The target is a STAS/SEC14 domain-containing protein from unclassified Betaproteobacteria.

Target sequence: MTFDLVWRKRGLVIHFKGVVDGKTLLSATYAVQSDKRFDELLYMVADYTDCSEFSASGIDLDQTIAMTIASSLTNAKFRLARVSTNPQVIAAADGYAAMPLNAFTVHTFPTLETAFEWLGVENL

Starting nanobody, numbered sequentially: QVQLQESGGGLVQAGGSLRLSCVASGRISSKAVFVWFRQAPGKERKFVAAINISRSAYAESVKGRFTISRDNAKNTVHLQMNSLKPEDTAVYYCHSFLLGSIESYWGKGTQVTVSS

The predicted pose of the binder on its target:
Amino acid sequence: MTFDLVWRKRGLVIHFKGVVDGKTLLSATYAVQSDKRFDELLYMVADYTDCSEFSASGIDLDQTIAMTIASSLTNAKFRLARVSTNPQVIAAADGYAAMPLNAFTVHTFPTLETAFEWLGVENL
Amino acid sequence: QVQLQESGGGLVQAGGSLRLSCVASGRISSKAVFVWFRQAPGKERKFVAAINISRSAYAESVKGRFTISRDNAKNTVHLQMNSLKPEDTAVYYCHSFLLGSIESYWGKGTQVTVSS
């Protein structure tokens, strides 16, 4: 498993580990969006702290982008925090999250602590 | 089992309009999401527009010029492209899937060429 899901009350933390490619992103997106708890989410945290490489490209990334945009059409009220200090990961994730329309708010933080502070929820 | 076929591409002068259609063969859910992507020569595919049963979204580069619409009775999605620019030149692909499902479908694309 290259990611772990930690469900909280109206929240979700996704911990990515190692290499994050298009298949990893697609699998994580599917796992989140197929869960019954997805419709009630107020926030998500995409934690890239243990991500060593972000190499998503091609048709798997295209489908992941489509699924992310589609979710914003149905659940537009939540905020997305991304956690990373790696410039390559941040640049790649910003390109991925350059989603059209401000359907939900996205921001990048250096630590989980600062992400939870922005979200106004308790740390783990 | 579901196949998507795009049509309506062609050569048009800058400032002109084209209307693309994407027809789904077979049964597809009214909850299916349709997405237009485009790919310019030598570049990665890029998102253009998406529509579900009630809402739509657009890439910033096409907002105000393109309109996506859906006719569920005919299993057809349209992309009305107005005020076309040379940078809109690309192969346009239709993509469809159900949110929360693994299954997704891609058309073979239709060429749009905008001359200056």

All structures and binding effects described here are computed predictions, not laboratory measurements.

## Trial 1: R55V+L99T

The binder's CDR2 residue Arg55 packs against target Leu73 and hydrogen-bonds to its backbone, while CDR3 Leu99 contacts target Gln33, Ala70 and Ser71. Does R55V+L99T improve predicted affinity over the starting sequence?

Prediction: No, affinity is much poorer. Val55 keeps the packing but loses the hydrogen bond, and Thr99 makes no lasting contact. Either loss could be responsible.

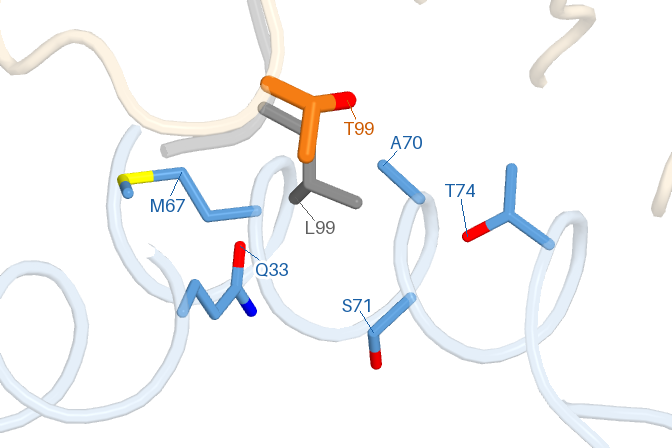
L99T near target Gln33, Ala70 and Ser71, with the old side chain gray, the new one orange and target residues blue. These views use one predicted model apiece and draw its polar contacts as dashes; the text goes by what most predictions agree on, which may be fewer bonds.

## Trial 2: R55L+L99V

The same binder residues, Arg55 on target Leu73 and Leu99 beside target Ala70, both receive nonpolar replacements. Does the R55L+L99V variant lose predicted affinity?

Prediction: Yes, a great deal. No reliable binding arrangement emerges, so contacts cannot explain the loss.

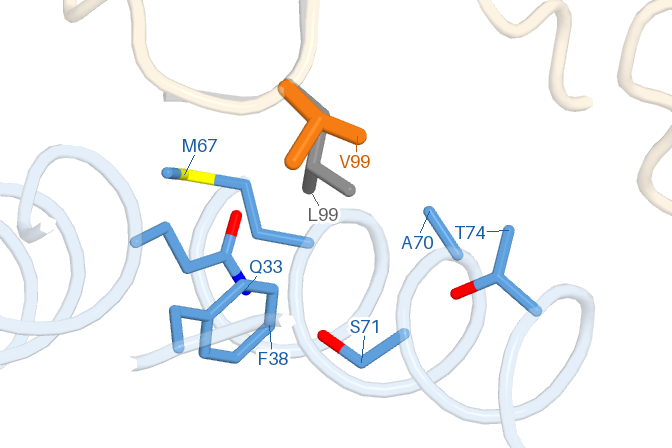
L99V near target Gln33, Ala70 and Ser71.

## Trial 3: G100R+S101N

In CDR3, Gly100 grazes target Tyr30, Gln33 and Ser34, and Ser101 grazes Tyr30. Does G100R+S101N help, hurt or make no difference?

Prediction: It hurts badly. The modelled binder's placement becomes uncertain, and neither substitution can be singled out.

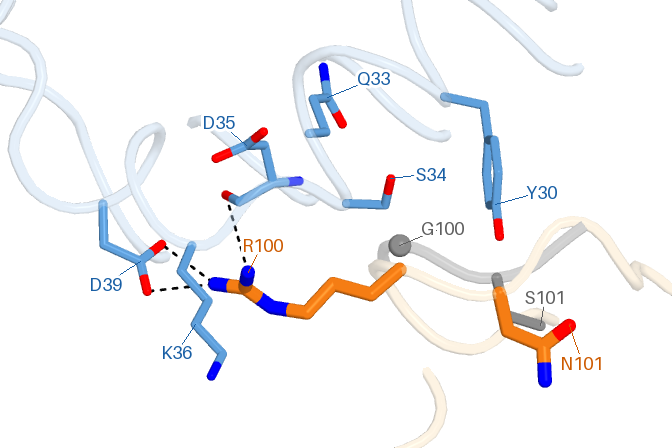
G100R+S101N near target Tyr30, Gln33 and Asp39.

## Trial 4: R55Y+S56N

Beside Arg55, which holds target Leu73, binder Ser56 lightly touches target Leu73 and Leu101. Is the interaction likely to be reinforced by R55Y+S56N?

Prediction: No, likely severely undermined. The model offers no dependable complex, leaving the cause open.

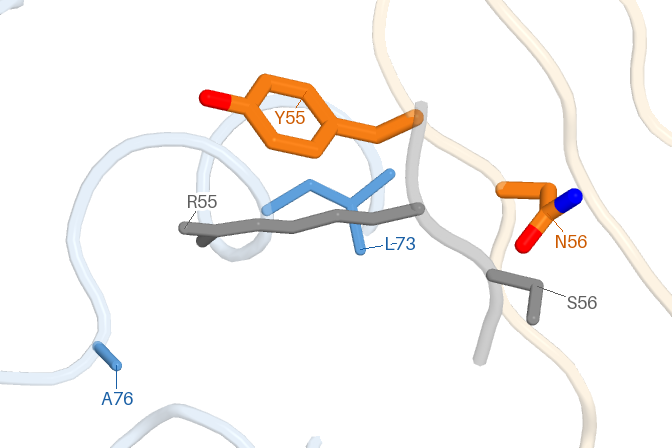
R55Y+S56N near target Leu73 and Ala76.

## Trial 5: H95E+F97N

CDR3 His95 brushes target Gln63 and Ala66, while Phe97 covers the helical residues Ala66, Met67 and Ala70. Does H95E+F97N give better predicted affinity than the parent sequence?

Prediction: No, poorer affinity. Glu95 packs against target Ala66, but Asn97 only skims Ala70, and the binder shifts, trading several other contacts. A small polar group probably covers this nonpolar patch poorly, though Glu95 may share the blame.

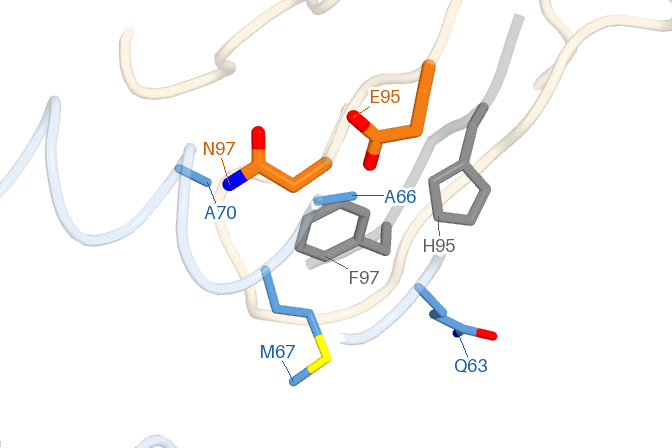
H95E+F97N near target Ala66, Met67 and Ala70.

## Trial 6: N52D

CDR2 Asn52 rests against target Leu73. Does the N52D variant lose predicted affinity?

Prediction: Yes, affinity is lost. Asp52 keeps the same contact, so the cost may come from placing a negative charge against a hydrophobic side chain.

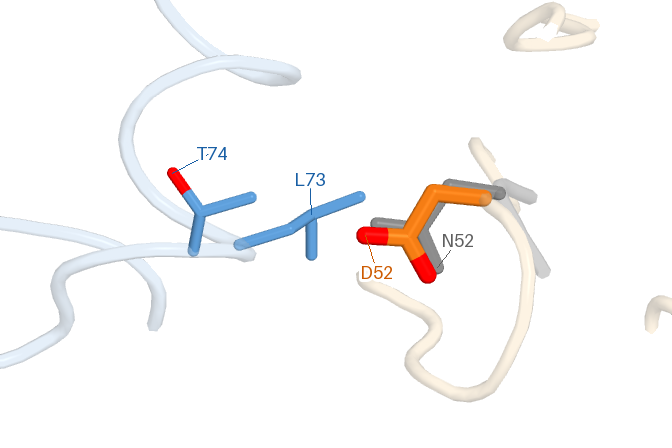
N52D near target Leu73 and Thr74.

## Trial 7: G100K

Binder Gly100 has no side chain and only skims target Tyr30, Gln33 and Ser34. How does G100K rate: helpful, harmful or neutral?

Prediction: Neutral. Lys100 packs against target Ser34, while binder Leu99 loses target Gln33. The gain and loss may cancel.

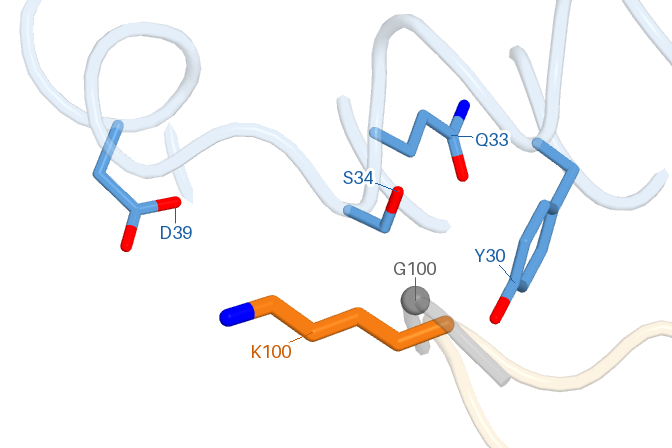
G100K near target Gln33, Ser34 and Asp39.

## Trial 8: S101Q

Binder Ser101 makes only glancing contact with target Tyr30. Is S101Q likely to reinforce the interaction?

Prediction: Yes, likely reinforced, and S101Q enters the parent sequence. Gln101 only grazes target Tyr30 and Met67. Elsewhere, binder Phe47 gains target Met99 and binder Leu99 loses target Gln33. These contacts do not clearly explain the improvement.

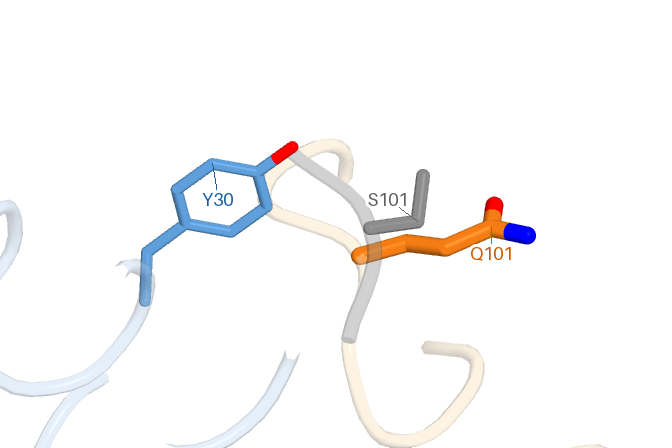
S101Q near target Tyr30.

## Trial 9: R55K+F97Y

Binder Arg55 lies against target Leu73, and Phe97 against target Ala66, Met67 and Ala70. Does R55K+F97Y improve on the parent sequence's predicted affinity?

Prediction: No, affinity is far poorer. Lys55 retains Leu73, and binder Leu99 regains target Gln33. Tyr97 hydrogen-bonds to Gln33 but gives up Ala66. Accommodating the hydroxyl may pull the ring off its patch, although this pair does not isolate that effect.

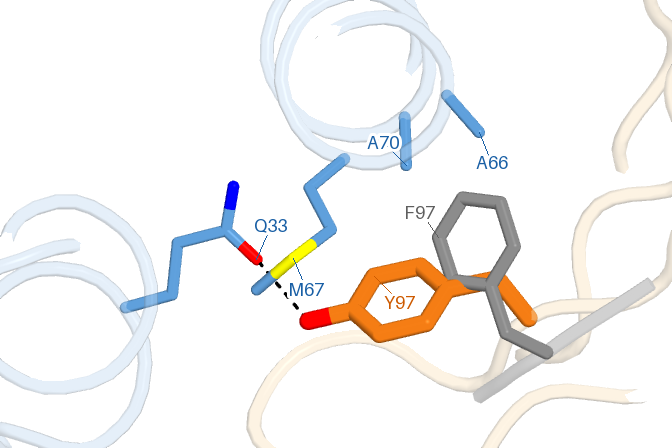
F97Y near target Gln33, Ala66, Met67 and Ala70.

## Trial 10: N52H+G100R

Binder Asn52 packs against target Leu73, and Gly100 brushes target Tyr30, Gln33 and Ser34. Does the N52H+G100R variant lose predicted affinity?

Prediction: No, affinity is roughly preserved. Arg100 contacts target Ser34 and forms a salt bridge with Asp39, in a target loop. His52 merely grazes target Leu73 and Thr74, and binder Leu99 loses target Ser71, perhaps offsetting the new charge pair.

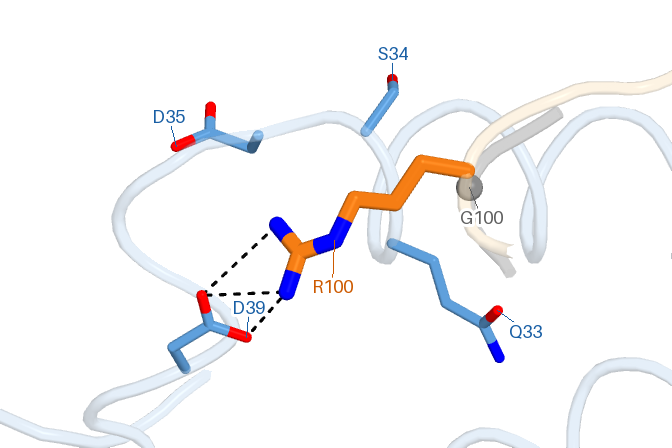
G100R near target Ser34 and Asp39.

## Trial 11: Y58G+I102V

CDR2 Tyr58 skims target Pro100. CDR3 Ile102 packs against target Leu26 and Tyr30, and its backbone hydrogen-bonds to target Gln63. Does Y58G+I102V help, hurt or change little?

Prediction: It hurts greatly. Val102 keeps only Tyr30, and Gly58 just grazes target Met99. Valine may be too short to reach Leu26, and glycine may also loosen the binder's backbone.

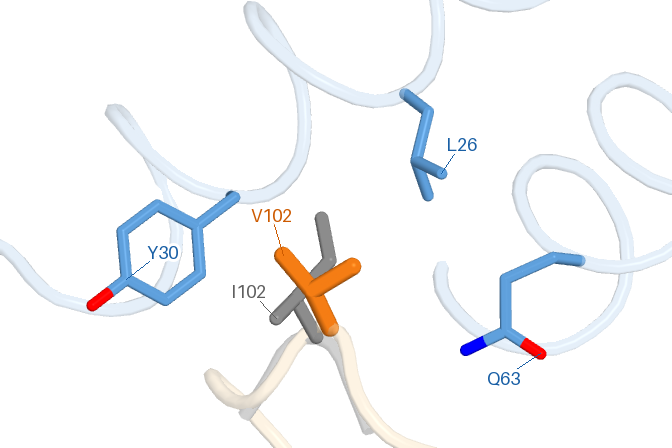
I102V near target Leu26, Tyr30 and Gln63.

## Trial 12: L99D+I102L

Binder Leu99 now rests on target Ala70 and Ser71, while Ile102 engages target Leu26, Tyr30 and Gln63. Is the interaction likely to be reinforced by L99D+I102L?

Prediction: Yes, likely reinforced, and both substitutions join the parent sequence. Leu102 keeps all of isoleucine's contacts, Asp99 lightly touches target Ala70 and Thr74, and binder Phe47 gains target Pro100. Leucine's shape may fit better, but neither substitution can be credited alone.

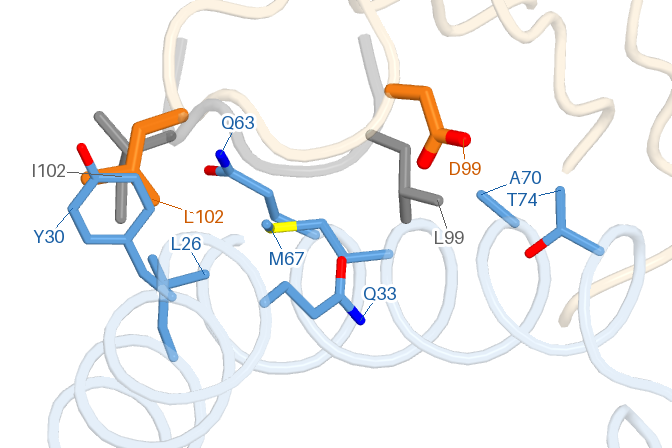
L99D+I102L near target Leu26, Tyr30, Ala70 and Thr74.

## Trial 13: G100L

Binder Gly100 now grazes target Tyr30, Gln33 and Met67. Does G100L give better predicted affinity than the parent sequence?

Prediction: No, much poorer affinity. With no trustworthy placement, contacts offer no explanation. A branched, nonpolar group may suit this largely polar spot less than a flexible, charged one.

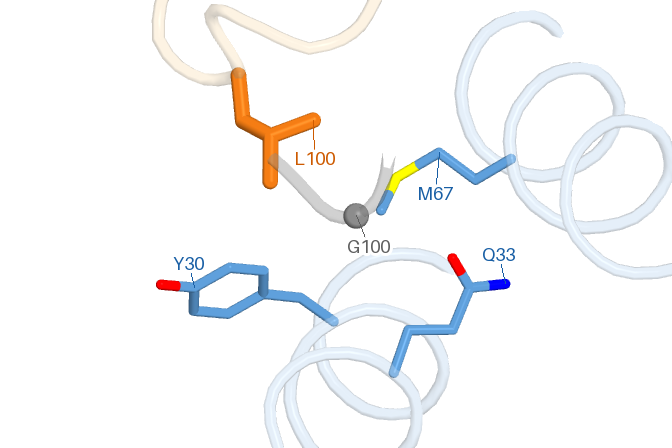
G100L laid onto the earlier design's pose, near target Tyr30, Gln33 and Met67.

## Trial 14: N52S+S104Q

Binder Asn52 contacts target Leu73. CDR3 Ser104, which initially hydrogen-bonded to target Gln63, now only brushes it. Does the N52S+S104Q variant lose predicted affinity?

Prediction: Yes, heavily. The model cannot settle on a complex, so the responsible substitution is unknown.

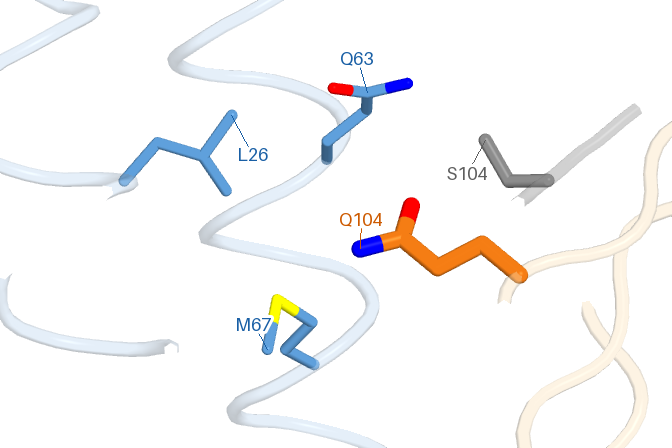
S104Q near target Leu26, Gln63 and Met67.

## Trial 15: R55K+G100K

Binder Arg55 packs against target Leu73 and hydrogen-bonds to its backbone, while Gly100 skims target Tyr30, Gln33 and Met67. Is R55K+G100K helpful, harmful or neutral?

Prediction: It helps, and both substitutions enter the parent sequence. Lys100 packs against target Gln33 and forms a salt bridge with Asp39. Lys55 keeps the packing without the hydrogen bond, and binder Val35 loses target Ala66. The salt bridge plausibly contributes, but G100K alone was neutral earlier, so Lys55 or the remodelled CDR3 probably matters too. Lysine's acceptance at 55 also points toward Tyr97 as the problem in trial 9.

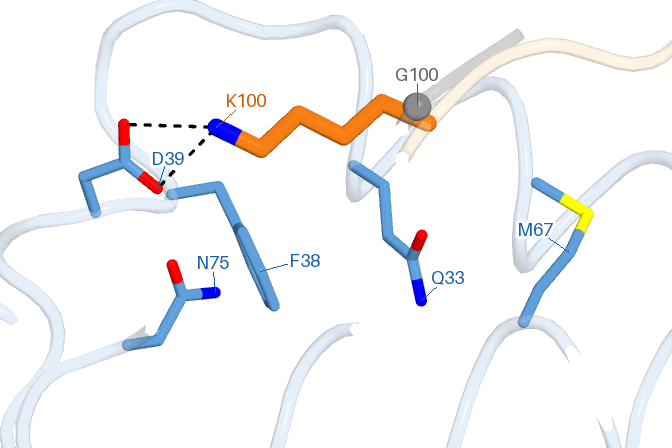
G100K near target Gln33 and Asp39.

## Trial 16: D99E

Binder Asp99 now hydrogen-bonds to target Thr74. Is D99E likely to reinforce the interaction?

Prediction: No, likely undermined. Glu99 keeps that bond and adds target Ala70, and other contacts appear, including a salt bridge from binder Arg45 to target Asp62. However, binder Phe37, Phe97 and Lys100 lose target Asp62, Ala66 and Gln33, respectively. The longer side chain may nudge the interface out of register.

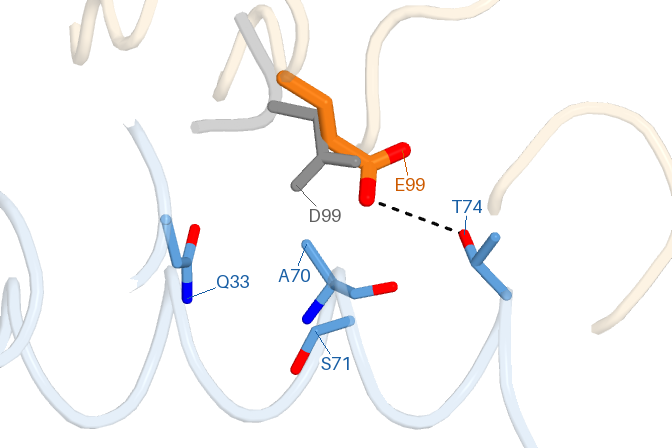
D99E near target Ala70 and Thr74.

## Trial 17: A59M+D99P

CDR2 Ala59 has no persistent target contact, while Asp99 bonds to target Thr74. Does A59M+D99P improve predicted affinity over the parent sequence?

Prediction: No, poorer affinity. Met59 grazes target Pro100, and Pro99 loses touch with the target. The three packing contacts lost with D99E go again, and although binder Arg45 pairs with target Asp62, binder Glu44 approaches that like charge. Losing aspartate is the common thread and a likely cause.

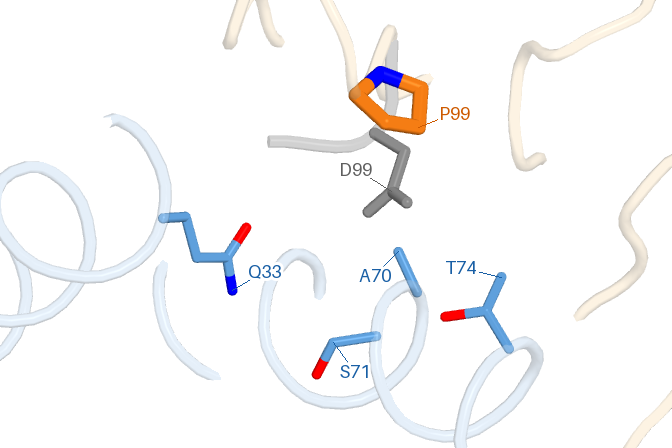
D99P near target Ala70 and Thr74.

## Trial 18: N52L+S56T

Binder Asn52 packs against target Leu73, which Ser56 only brushes. Does the N52L+S56T variant lose predicted affinity?

Prediction: No, affinity stays about the same, and the parent sequence is kept. Leu52 grazes target Ala70, Leu73 and Thr74, and Thr56 makes a backbone hydrogen bond with target Asn102. Binder Lys55 bonds to the backbone of target Leu73, and Arg45 pairs with target Asp62. These gains may just offset looser packing at 52.

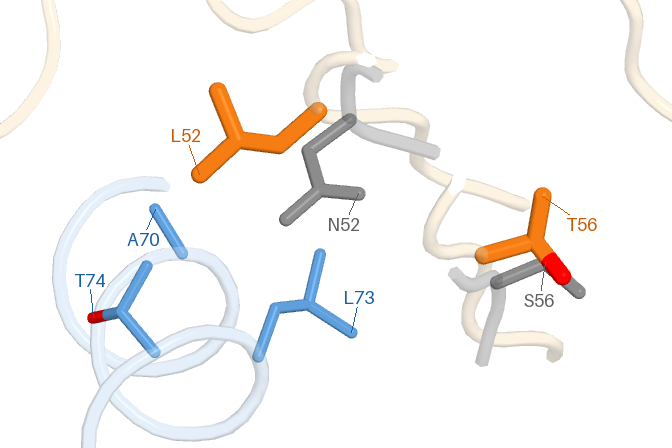
N52L+S56T near target Ala70, Leu73 and Thr74.

## What the predictions favor

The best design comes from trial 15 and carries R55K+L99D+G100K+S101Q+I102L. It is predicted to bind far better than the starting nanobody, with a confidently modelled interface.

Final sequence: QVQLQESGGGLVQAGGSLRLSCVASGRISSKAVFVWFRQAPGKERKFVAAINISKSAYAESVKGRFTISRDNAKNTVHLQMNSLKPEDTAVYYCHSFLDKQLESYWGKGTQVTVSS

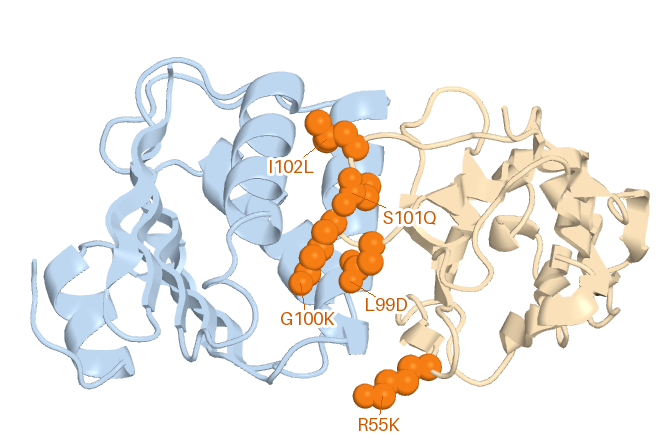
The final complex, with the target pale blue, the binder pale orange and side chains that differ from the start as orange spheres.

The predictions favor hydrophobic coverage of the target's helices. Binder Phe97 covers target Ala66, Met67 and Ala70, while Leu102 spans target Leu26 and Tyr30 and holds Gln63 through its backbone. CDR1 Val33 meets target Ala70, and framework residues Phe37, Arg45, Phe47 and Trp106 together cover target Ile59, Asp62, Ala66, Ile69 and Pro100, though none of these five binder positions was varied.

Around this core, the favored combination has aspartate at binder position 99 bonding to target Thr74, lysine at 100 pairing with target Asp39, and glutamine at 101. Target Leu73 appears best served by an uncharged residue at 52, such as asparagine, and a long, basic one at 55.

The clearest substitutions to avoid are aspartate at 52, glutamate at 99 and leucine at 100. Polar groups at 97, valine at 102 and uncharged residues at 55 also fare poorly, though only tested in pairs. Extra hydrogen bonds or salt bridges do not reliably improve predicted binding when existing packing is lost.